# Notebook: fitting a nanobody to a greasy helical face on a STAS domain

The target is a STAS domain-containing protein from Streptomyces. The binder is a nanobody, a single antibody domain that makes most of its contacts through three loops, CDR1, CDR2 and CDR3. The structures and the binding outcomes in this notebook all came from a structure prediction model, and none were measured. Whether any of these designs really binds is unknown.

Target sequence: MTTSPDAEPHAASPSPGPRRTVRLALTGDLDHDTCGDLLRQVRLALREHEGAEELRLDCGELGAVDSMGLSTLLQIHREACRDGIGFRLDDIGPVLKRLLDLTGTYEHLHASQGPTTAADGQHP

Starting nanobody sequence: QVQLQESGGGLVQAGGSLRLSCAASGNISSILIMGWYRQAPGKEREFVASISSFGYTIYADSVKGRFTISRDNAKNTVYLQMNSLKPEDTAVYYCAVATTISRKKDDLYDYWGQGTQVTVSS

In silico complex, binder last:
Amino acid sequence: MTTSPDAEPHAASPSPGPRRTVRLALTGDLDHDTCGDLLRQVRLALREHEGAEELRLDCGELGAVDSMGLSTLLQIHREACRDGIGFRLDDIGPVLKRLLDLTGTYEHLHASQGPTTAADGQHP
Amino acid sequence: QVQLQESGGGLVQAGGSLRLSCAASGNISSILIMGWYRQAPGKEREFVASISSFGYTIYADSVKGRFTISRDNAKNTVYLQMNSLKPEDTAVYYCAVATTISRKKDDLYDYWGQGTQVTVSS
């Protein structure tokens, strides 16, 4: 039973601002042991919030990150972009920022996306 | 748990070339970044070049166009090809590896090599 005859997505509920944002806090280490759980949590959150325009991962309580952890963040970004959802890492701190700069991924992870990415993007 | 072995330093005349190598062994599957740094006597250690596990490279402005960093995944070895060497390039060159990062750490790199001397004579 649908809750309303108004099936238009833009009539989504109590959206308080100009964007629908899914926020998840990263806590603890992001590595081989934990990356699967994060990926699952993100996938569920995006499914439960259809119409999301942006996904933000808060890194304020993030612990250690290894290569599997970085790869997982890149995969989450790729899945969000595939679905037309913006992606952002918040409160990353200087050491993670430097890692992202040295891997060439900071600008990639924070590049503007949405319709232009879906229409024009080709792999370099 | 990662061991680094540098080689390839030496004495060379200005305008010449050297190729530095840094072989990594141990738990190498976790390497995120391999980089080269250098330190001249009485100066602070400075960044030269780095290469990520994805192949992305960054160079200090002072070496762009003259130095090339590359890696051989089969040998777990990173190379620094240094061309058009100048006396100002004289330094001990250090290989460094980052395997994990943490908000609690002040330094990106977990492991450093012993260094190899490069001397460029005029």
């Amino acid at each position: 039973m649908t809750t309303s005859p108004d099936a238009e997505p833009h009539a989504a509920s109590p959206s308080p601002g100009p964007r629908r944002t899914v926020r998840l806090a990263l806590t603890g280490d992001l590595d081989h042991d934990t990356c699967g759980d994060l990926l699952r949590q993100v996938r569920l959150a995006l499914r439960e919030h259809e119409g999301a325009e942006e996904l933000r991962l808060d890194c304020g309580e993030l612990g250690a990150v290894d290569s599997m952890g970085l790869s997982t963040l890149l995969q989450i970004h790729r899945e969000a972009c595939r679905d037309g959802i913006g992606f952002r890492l918040d409160d990353i701190g200087p050491v993670l920022k430097r890692l992202l700069d040295l891997t060439g991924t900071y600008e990639h992870l924070h590049a503007s996306q949405g319709p232009t990415t879906a229409a024009d993007g080709q792999h370099p | 748990q990662v061991q680094l072995q540098e080689s390839g330093g030496g004495l060379v005349q200005a305008g010449g070339s050297l190729r530095l190598s840094c072989a990594a062994s141990g738990n190498i599957s976790s390497i995120l970044i391999m980089g080269w740094y250098r330190q001249a006597p009485g100066k602070e250690r400075e960044f030269v070049a780095s290469i990520s596990s994805f192949g992305y490279t960054i160079y200090a402005d002072s070496v762009k166009g003259r130095f090339t960093i590359s890696r051989d995944n089969a040998k777990n070895t990173v190379y620094l090809q240094m061309n058009s060497l100048k006396p100002e390039d004289t330094a001990v060159y250090y290989c460094a590896v980052a395997t994990t990062i943490s908000r609690k750490k002040d330094d990106l790199y977990d492991y450093w090599g012993q260094g190899t001397q490069v001397t460029v004579s005029s």

Residues are numbered sequentially along each chain as shown, not by an antibody scheme.

The site poses a mixed chemical problem. Much of it is oily: target residues V65, L70, L74, V95, L96, L99 and L102 offer hydrophobic surface that a binder can cover with side chains of its own. Around them lie small polar residues such as S67 and T103, the acids D66 and D91, and loop backbone at C59 and G60 that can hydrogen-bond. A binder therefore has to bury grease while satisfying polar groups at the rim.

In the starting model, the nanobody's L32 and I33 (CDR1) and F54 (CDR2) cover parts of the oily face. I101 (CDR3) sits against V65, V95, L96 and L99, and its backbone hydrogen-bonds to the backbone of V65. Nearby, the R103 side chain hydrogen-bonds to the backbone of G60 and D91. Each edit below was made on the working design, meaning the best one so far.

## Round 1: I to V at position 101

This CDR3 edit brought a large predicted gain, and V101 was carried into the working design. The contacts don't explain the size of it. Valine, one carbon smaller than isoleucine, kept the backbone hydrogen bond to V65 and stayed against V95, L96 and L99, but it no longer packed on the V65 side chain. Elsewhere, R103 lost its hydrogen bond to the backbone of G60. On contacts alone, the edit looks neutral at best.

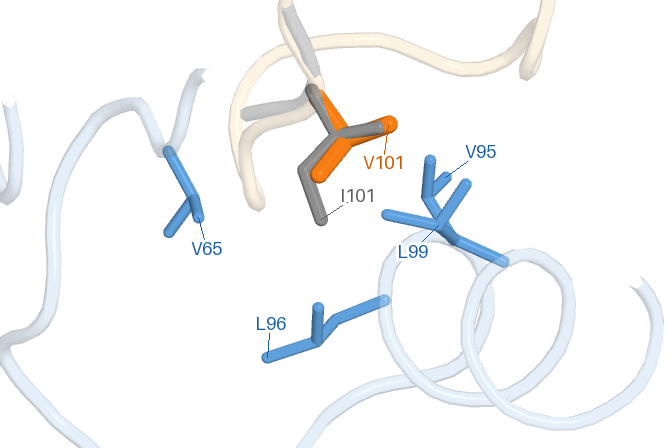
Close-up of I to V at position 101, with the old side chain in gray, the new one in orange and target residues V65, V95, L96 and L99 in blue. Only one of the repeated predictions is pictured each time, with dashes for its possible hydrogen bonds; a bond that most other predictions lack is treated as absent in the text.

## Round 2: S to M at position 53

A further predicted gain followed, so M53 joined V101 in the working design. S53, in CDR2, had made only marginal contact with the target's S67, whereas M53 settled against it. The likely reason is reach: methionine is longer and more hydrophobic than serine, so it can cover surface that serine leaves open. R103 also regained its hydrogen bond to the G60 backbone, though V101 lost contact with L96 and S102 with A64.

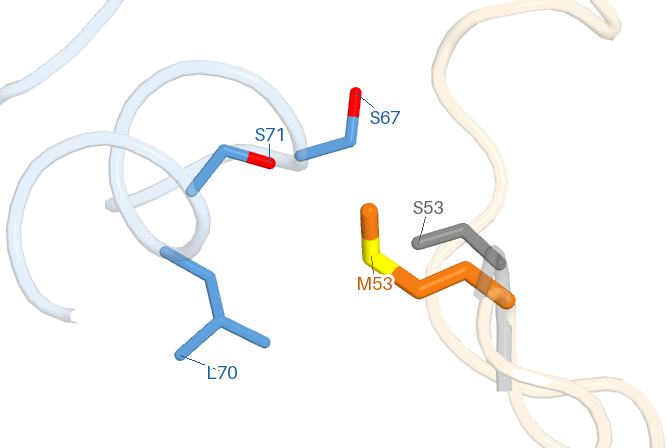
Close-up of S to M at position 53, with target residues S67, L70 and S71.

## Round 3: K to S at position 105

There was no predicted change, and the working design stayed as it was. K105, in CDR3, lay at the fringe of the interface, only just within reach of the target's V95, and S105 was no closer. Removing a long, charged side chain probably mattered little because it had been doing little. A new hydrogen bond from Y37 to R98 and a new contact between R103 and I92 came without a predicted benefit.

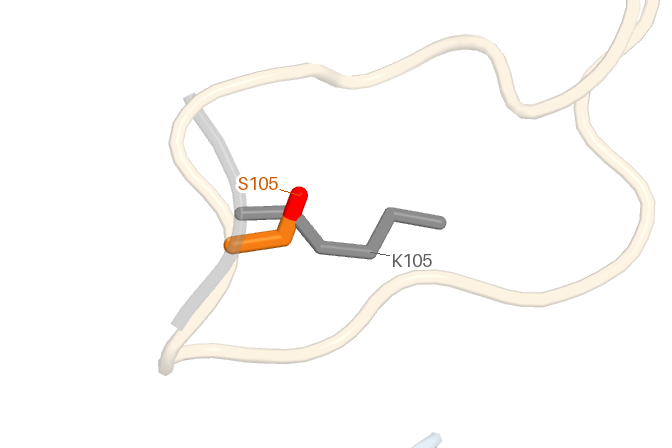
Close-up of K to S at position 105, where no target residue is close enough to be drawn.

## Round 4: T to I at position 100

The prediction came out level again, and T100 was kept. In the working design this CDR3 threonine rested against V65 and D66 of the target; isoleucine shifted to A64 instead. Isoleucine is oilier but, like threonine, branches close to the backbone, which may be why the swap was tolerated. Y37 again picked up a hydrogen bond to R98.

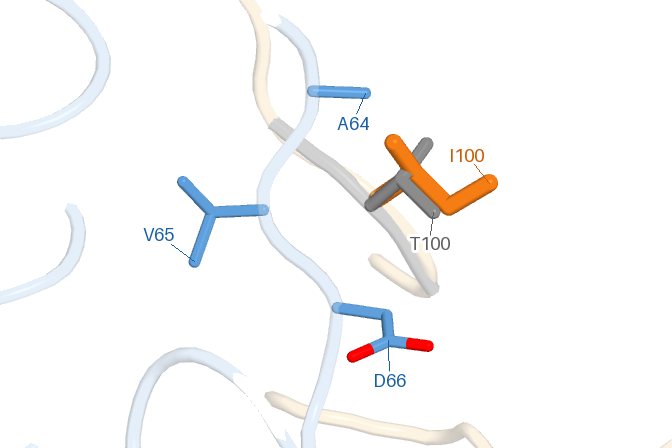
Close-up of T to I at position 100, with target residues A64, V65 and D66.

## Round 5: Y to F at position 56

Taking the hydroxyl off this CDR2 tyrosine made no predicted difference, so Y56 remained. The tyrosine had touched T103, G104 and H123; the phenylalanine touched L102, T103 and G104. The ring stayed in the same neighborhood, which suggests that the hydroxyl contributes little here. V101 and S102 also gained contacts, with L96 and A64 respectively.

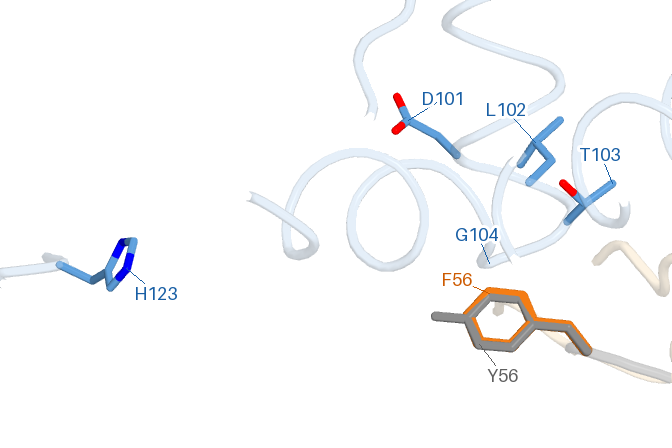
Close-up of Y to F at position 56, with target residues D101, L102, T103, G104 and H123.

## Round 6: R to Y at position 103

Here the model gave a predicted loss, and R103 was retained. In the working design, the side chain of this CDR3 arginine hydrogen-bonded to the backbone of C59, G60 and D91 and formed a salt bridge with the D91 side chain. Tyrosine still found hydrogen bonds, to the backbone of C59, D91 and I92, and it touched more residues: C59, G60, I92 and G93. What it could not supply was positive charge, so the missing salt bridge is the likeliest reason for the setback.

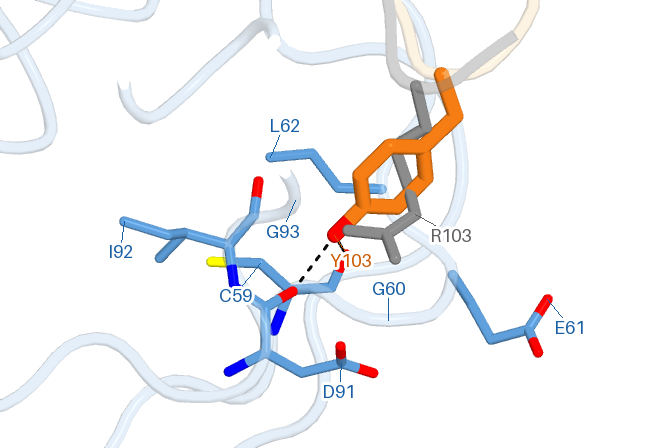
Close-up of R to Y at position 103, with target residues C59, G60, E61, L62, D91, I92 and G93.

## Round 7: S to K at position 30

The outcome was no predicted change, and S30 stayed. This CDR1 serine had only grazed the target's S67, and the longer lysine lay properly against it. S102 also regained contact with A64. The added contact earned nothing in the prediction, perhaps because a charged, flexible side chain gains little from resting on a small serine.

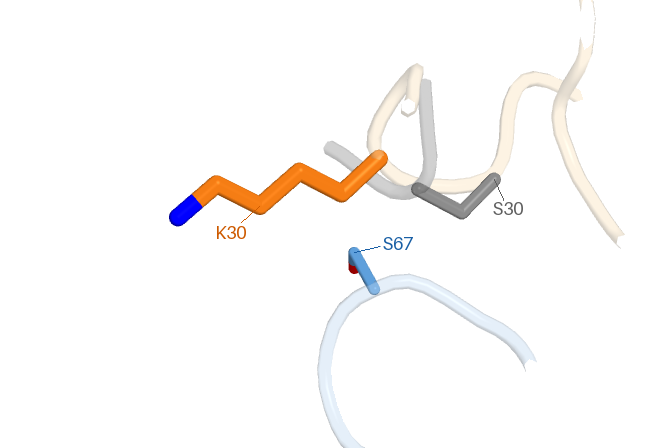
Close-up of S to K at position 30, with target residue S67.

## Round 8: Y to K at position 56

Position 56 took a second edit with no predicted change, and Y56 was kept. Lysine held on to G104 but gave up the tyrosine's contacts with T103 and H123. Meanwhile V101 gained contact with L96, and L108 with V95. Since phenylalanine and lysine both came out level with tyrosine, neither the hydroxyl nor the aromatic ring appears essential at this spot.

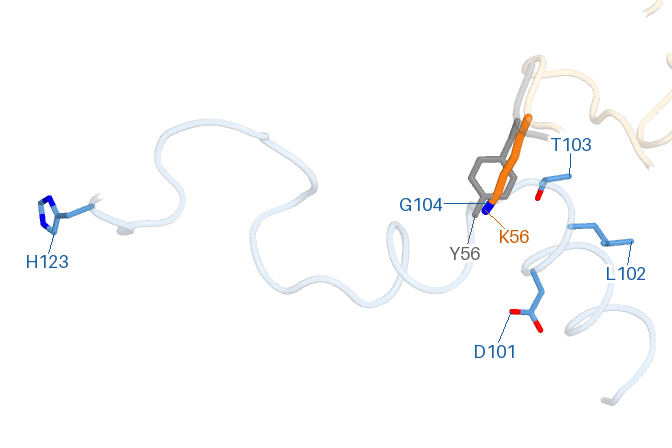
Close-up of Y to K at position 56, with target residues D101, L102, T103, G104 and H123.

## Round 9: S to Q at position 29

This CDR1 edit also left the prediction where it was, and S29 remained. Neither serine nor glutamine made a lasting contact with the target, so a neutral result is unsurprising. The one difference noted elsewhere was contact between V101 and L96.

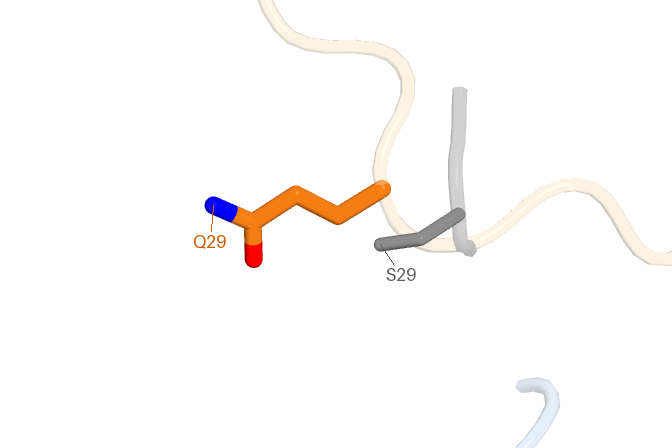
Close-up of S to Q at position 29, where no target residue is close enough to be drawn.

## Round 10: S to L at position 52

A large predicted loss resulted, and S52 was kept. This CDR2 serine sat against the target's T103. With leucine in its place, the model could no longer settle on a reliable way for the nanobody to dock, so there are no new contacts to compare. Leucine is much bulkier than serine, and the space beside T103 may be too tight for it.

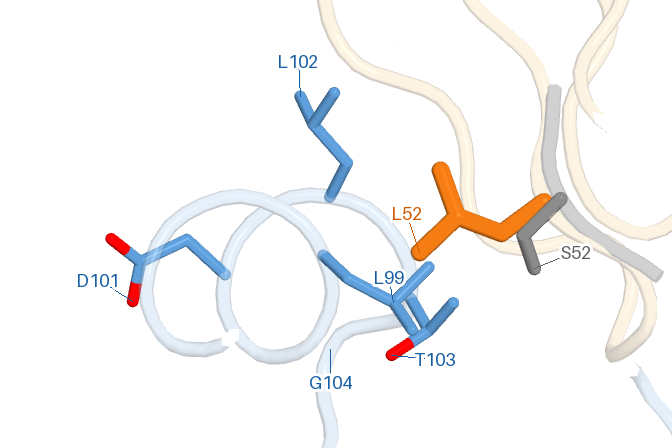
Close-up of S to L at position 52, the variant laid onto the earlier design's pose, with target residues L99, D101, L102, T103 and G104.

## Round 11: F to L at position 54

Replacing this CDR2 phenylalanine gave a predicted loss, and F54 stayed in place. Its ring had covered L70, L74, T103 and T105 of the target, while leucine reached only L74. Both side chains are hydrophobic, so the difference probably lies in the size of the aromatic ring. New contacts from V101 to L96 and from S102 to A64 did not make up for it.

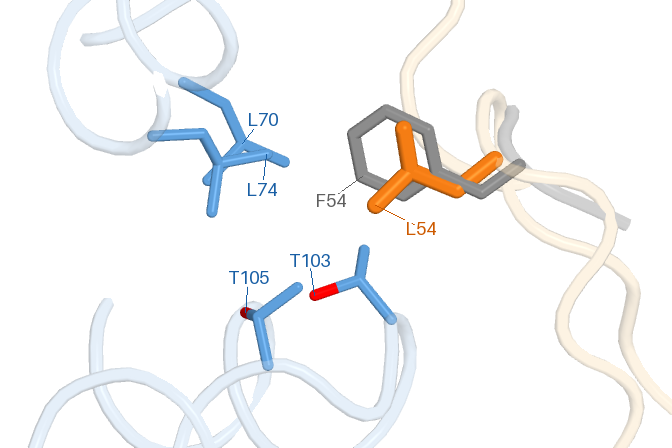
Close-up of F to L at position 54, with target residues L70, L74, T103 and T105.

## Round 12: T to L at position 100

Leucine at this position produced a large predicted loss, and T100 was retained. The model found no dependable docked arrangement, so the threonine's contacts with V65 and D66 had no counterpart to set against them. Isoleucine, with the same atoms as leucine, had been tolerated here, so oiliness and bulk alone cannot be to blame. Shape may be: leucine branches one carbon farther from the backbone.

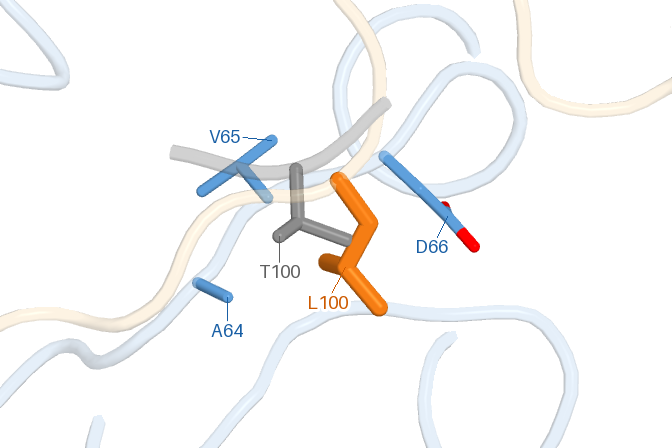
Close-up of T to L at position 100, with target residues A64, V65 and D66.

## Round 13: V to Y at position 101

The much larger tyrosine brought no predicted change, and V101 was kept. Its backbone still hydrogen-bonded to V65, and its side chain touched V65, V95 and L96 but not L99. Other contacts were traded. S30 hydrogen-bonded to the backbone of S67, Y37 bonded to R98, and R103 met L62; against that, L32 lost L70, T100 lost D66, and R103 lost its hydrogen bond to the C59 backbone. These gains and losses may roughly cancel.

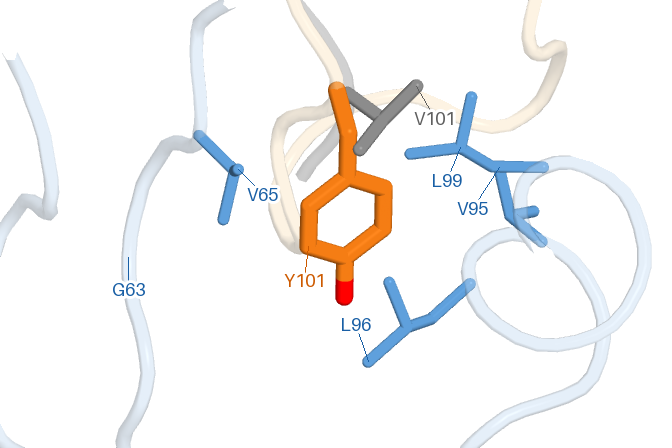
Close-up of V to Y at position 101, with target residues G63, V65, V95, L96 and L99.

## Round 14: Y to L at position 109

This edit near the end of CDR3 led to a predicted loss, and Y109 stayed. The tyrosine had made only slight contact with the target's L102, and leucine made none that lasted, while S102 gained contact with A64. So small a change at the interface doesn't account for the result.

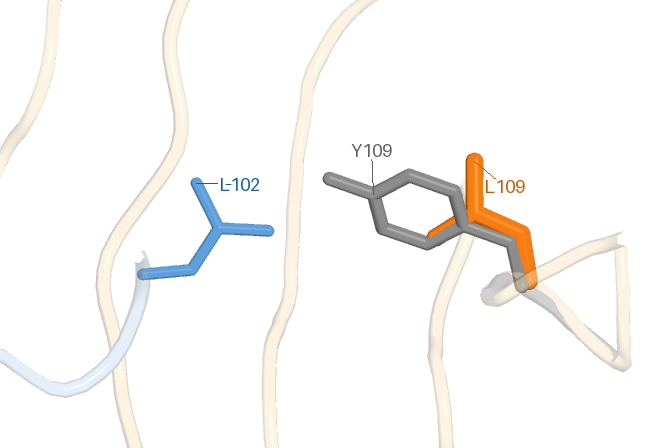
Close-up of Y to L at position 109, with target residue L102.

## Round 15: S to R at position 52

Arginine here caused a large predicted loss, and S52 was kept once more. As with leucine, the model lost any reliable docked arrangement, and with it the serine's contact with T103. One replacement was oily and the other charged, but both were far larger than serine, so size is the simplest shared explanation.

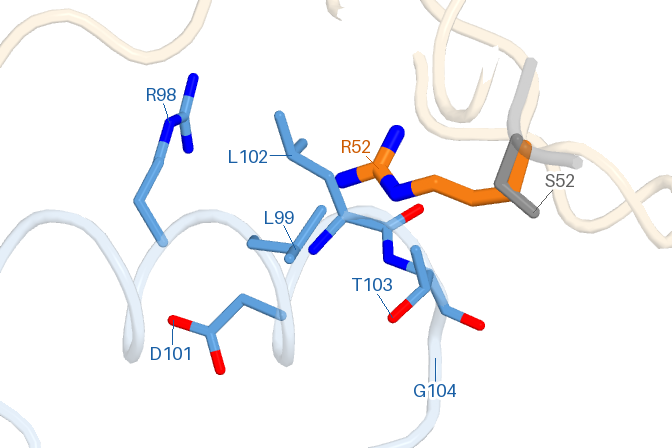
Close-up of S to R at position 52, the variant laid onto the earlier design's pose, with target residues R98, L99, D101, L102, T103 and G104.

## The final design

The best design overall is the starting nanobody with two edits, I to V at position 101 and S to M at position 53. Together they amount to a large predicted gain over the start.

Final nanobody sequence: QVQLQESGGGLVQAGGSLRLSCAASGNISSILIMGWYRQAPGKEREFVASISMFGYTIYADSVKGRFTISRDNAKNTVYLQMNSLKPEDTAVYYCAVATTVSRKKDDLYDYWGQGTQVTVSS

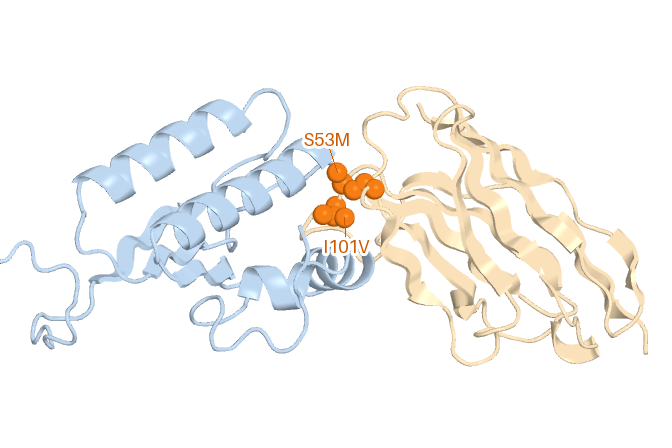
The whole final complex, with the target in pale blue, the binder in pale orange and the side chains that differ from the start shown as orange spheres.

## What this target wants from a binder

The predictions favor a binder that covers the oily helical face and anchors itself at the polar rim. At position 54 they favor a phenylalanine, whose ring spans L70, L74, T103 and T105; leucine was too small a substitute. At position 103 they favor arginine, whose positive charge pairs with D91 while its side chain hydrogen-bonds to nearby loop backbone. Tyrosine kept some of those hydrogen bonds but not the charge.

Position 53 rewards a long, hydrophobic side chain, with methionine lying against S67. Position 101 improved on going from isoleucine to valine, for reasons the contacts don't show, and tyrosine later matched valine there. What all three share is the backbone hydrogen bond to V65, which seems worth preserving.

Position 52, beside T103, should stay small, since both bulky replacements undid the predicted docking. Position 100 accepts threonine or isoleucine but not leucine. Tyrosine is the safer choice at position 109, though the reason is unclear. Positions 29, 30, 56 and 105 tolerated every edit tried, so they offer freedom but no demonstrated route to improvement. L32, I33, I58 and L108 also touch the oily face but were never varied, so their importance remains an open question.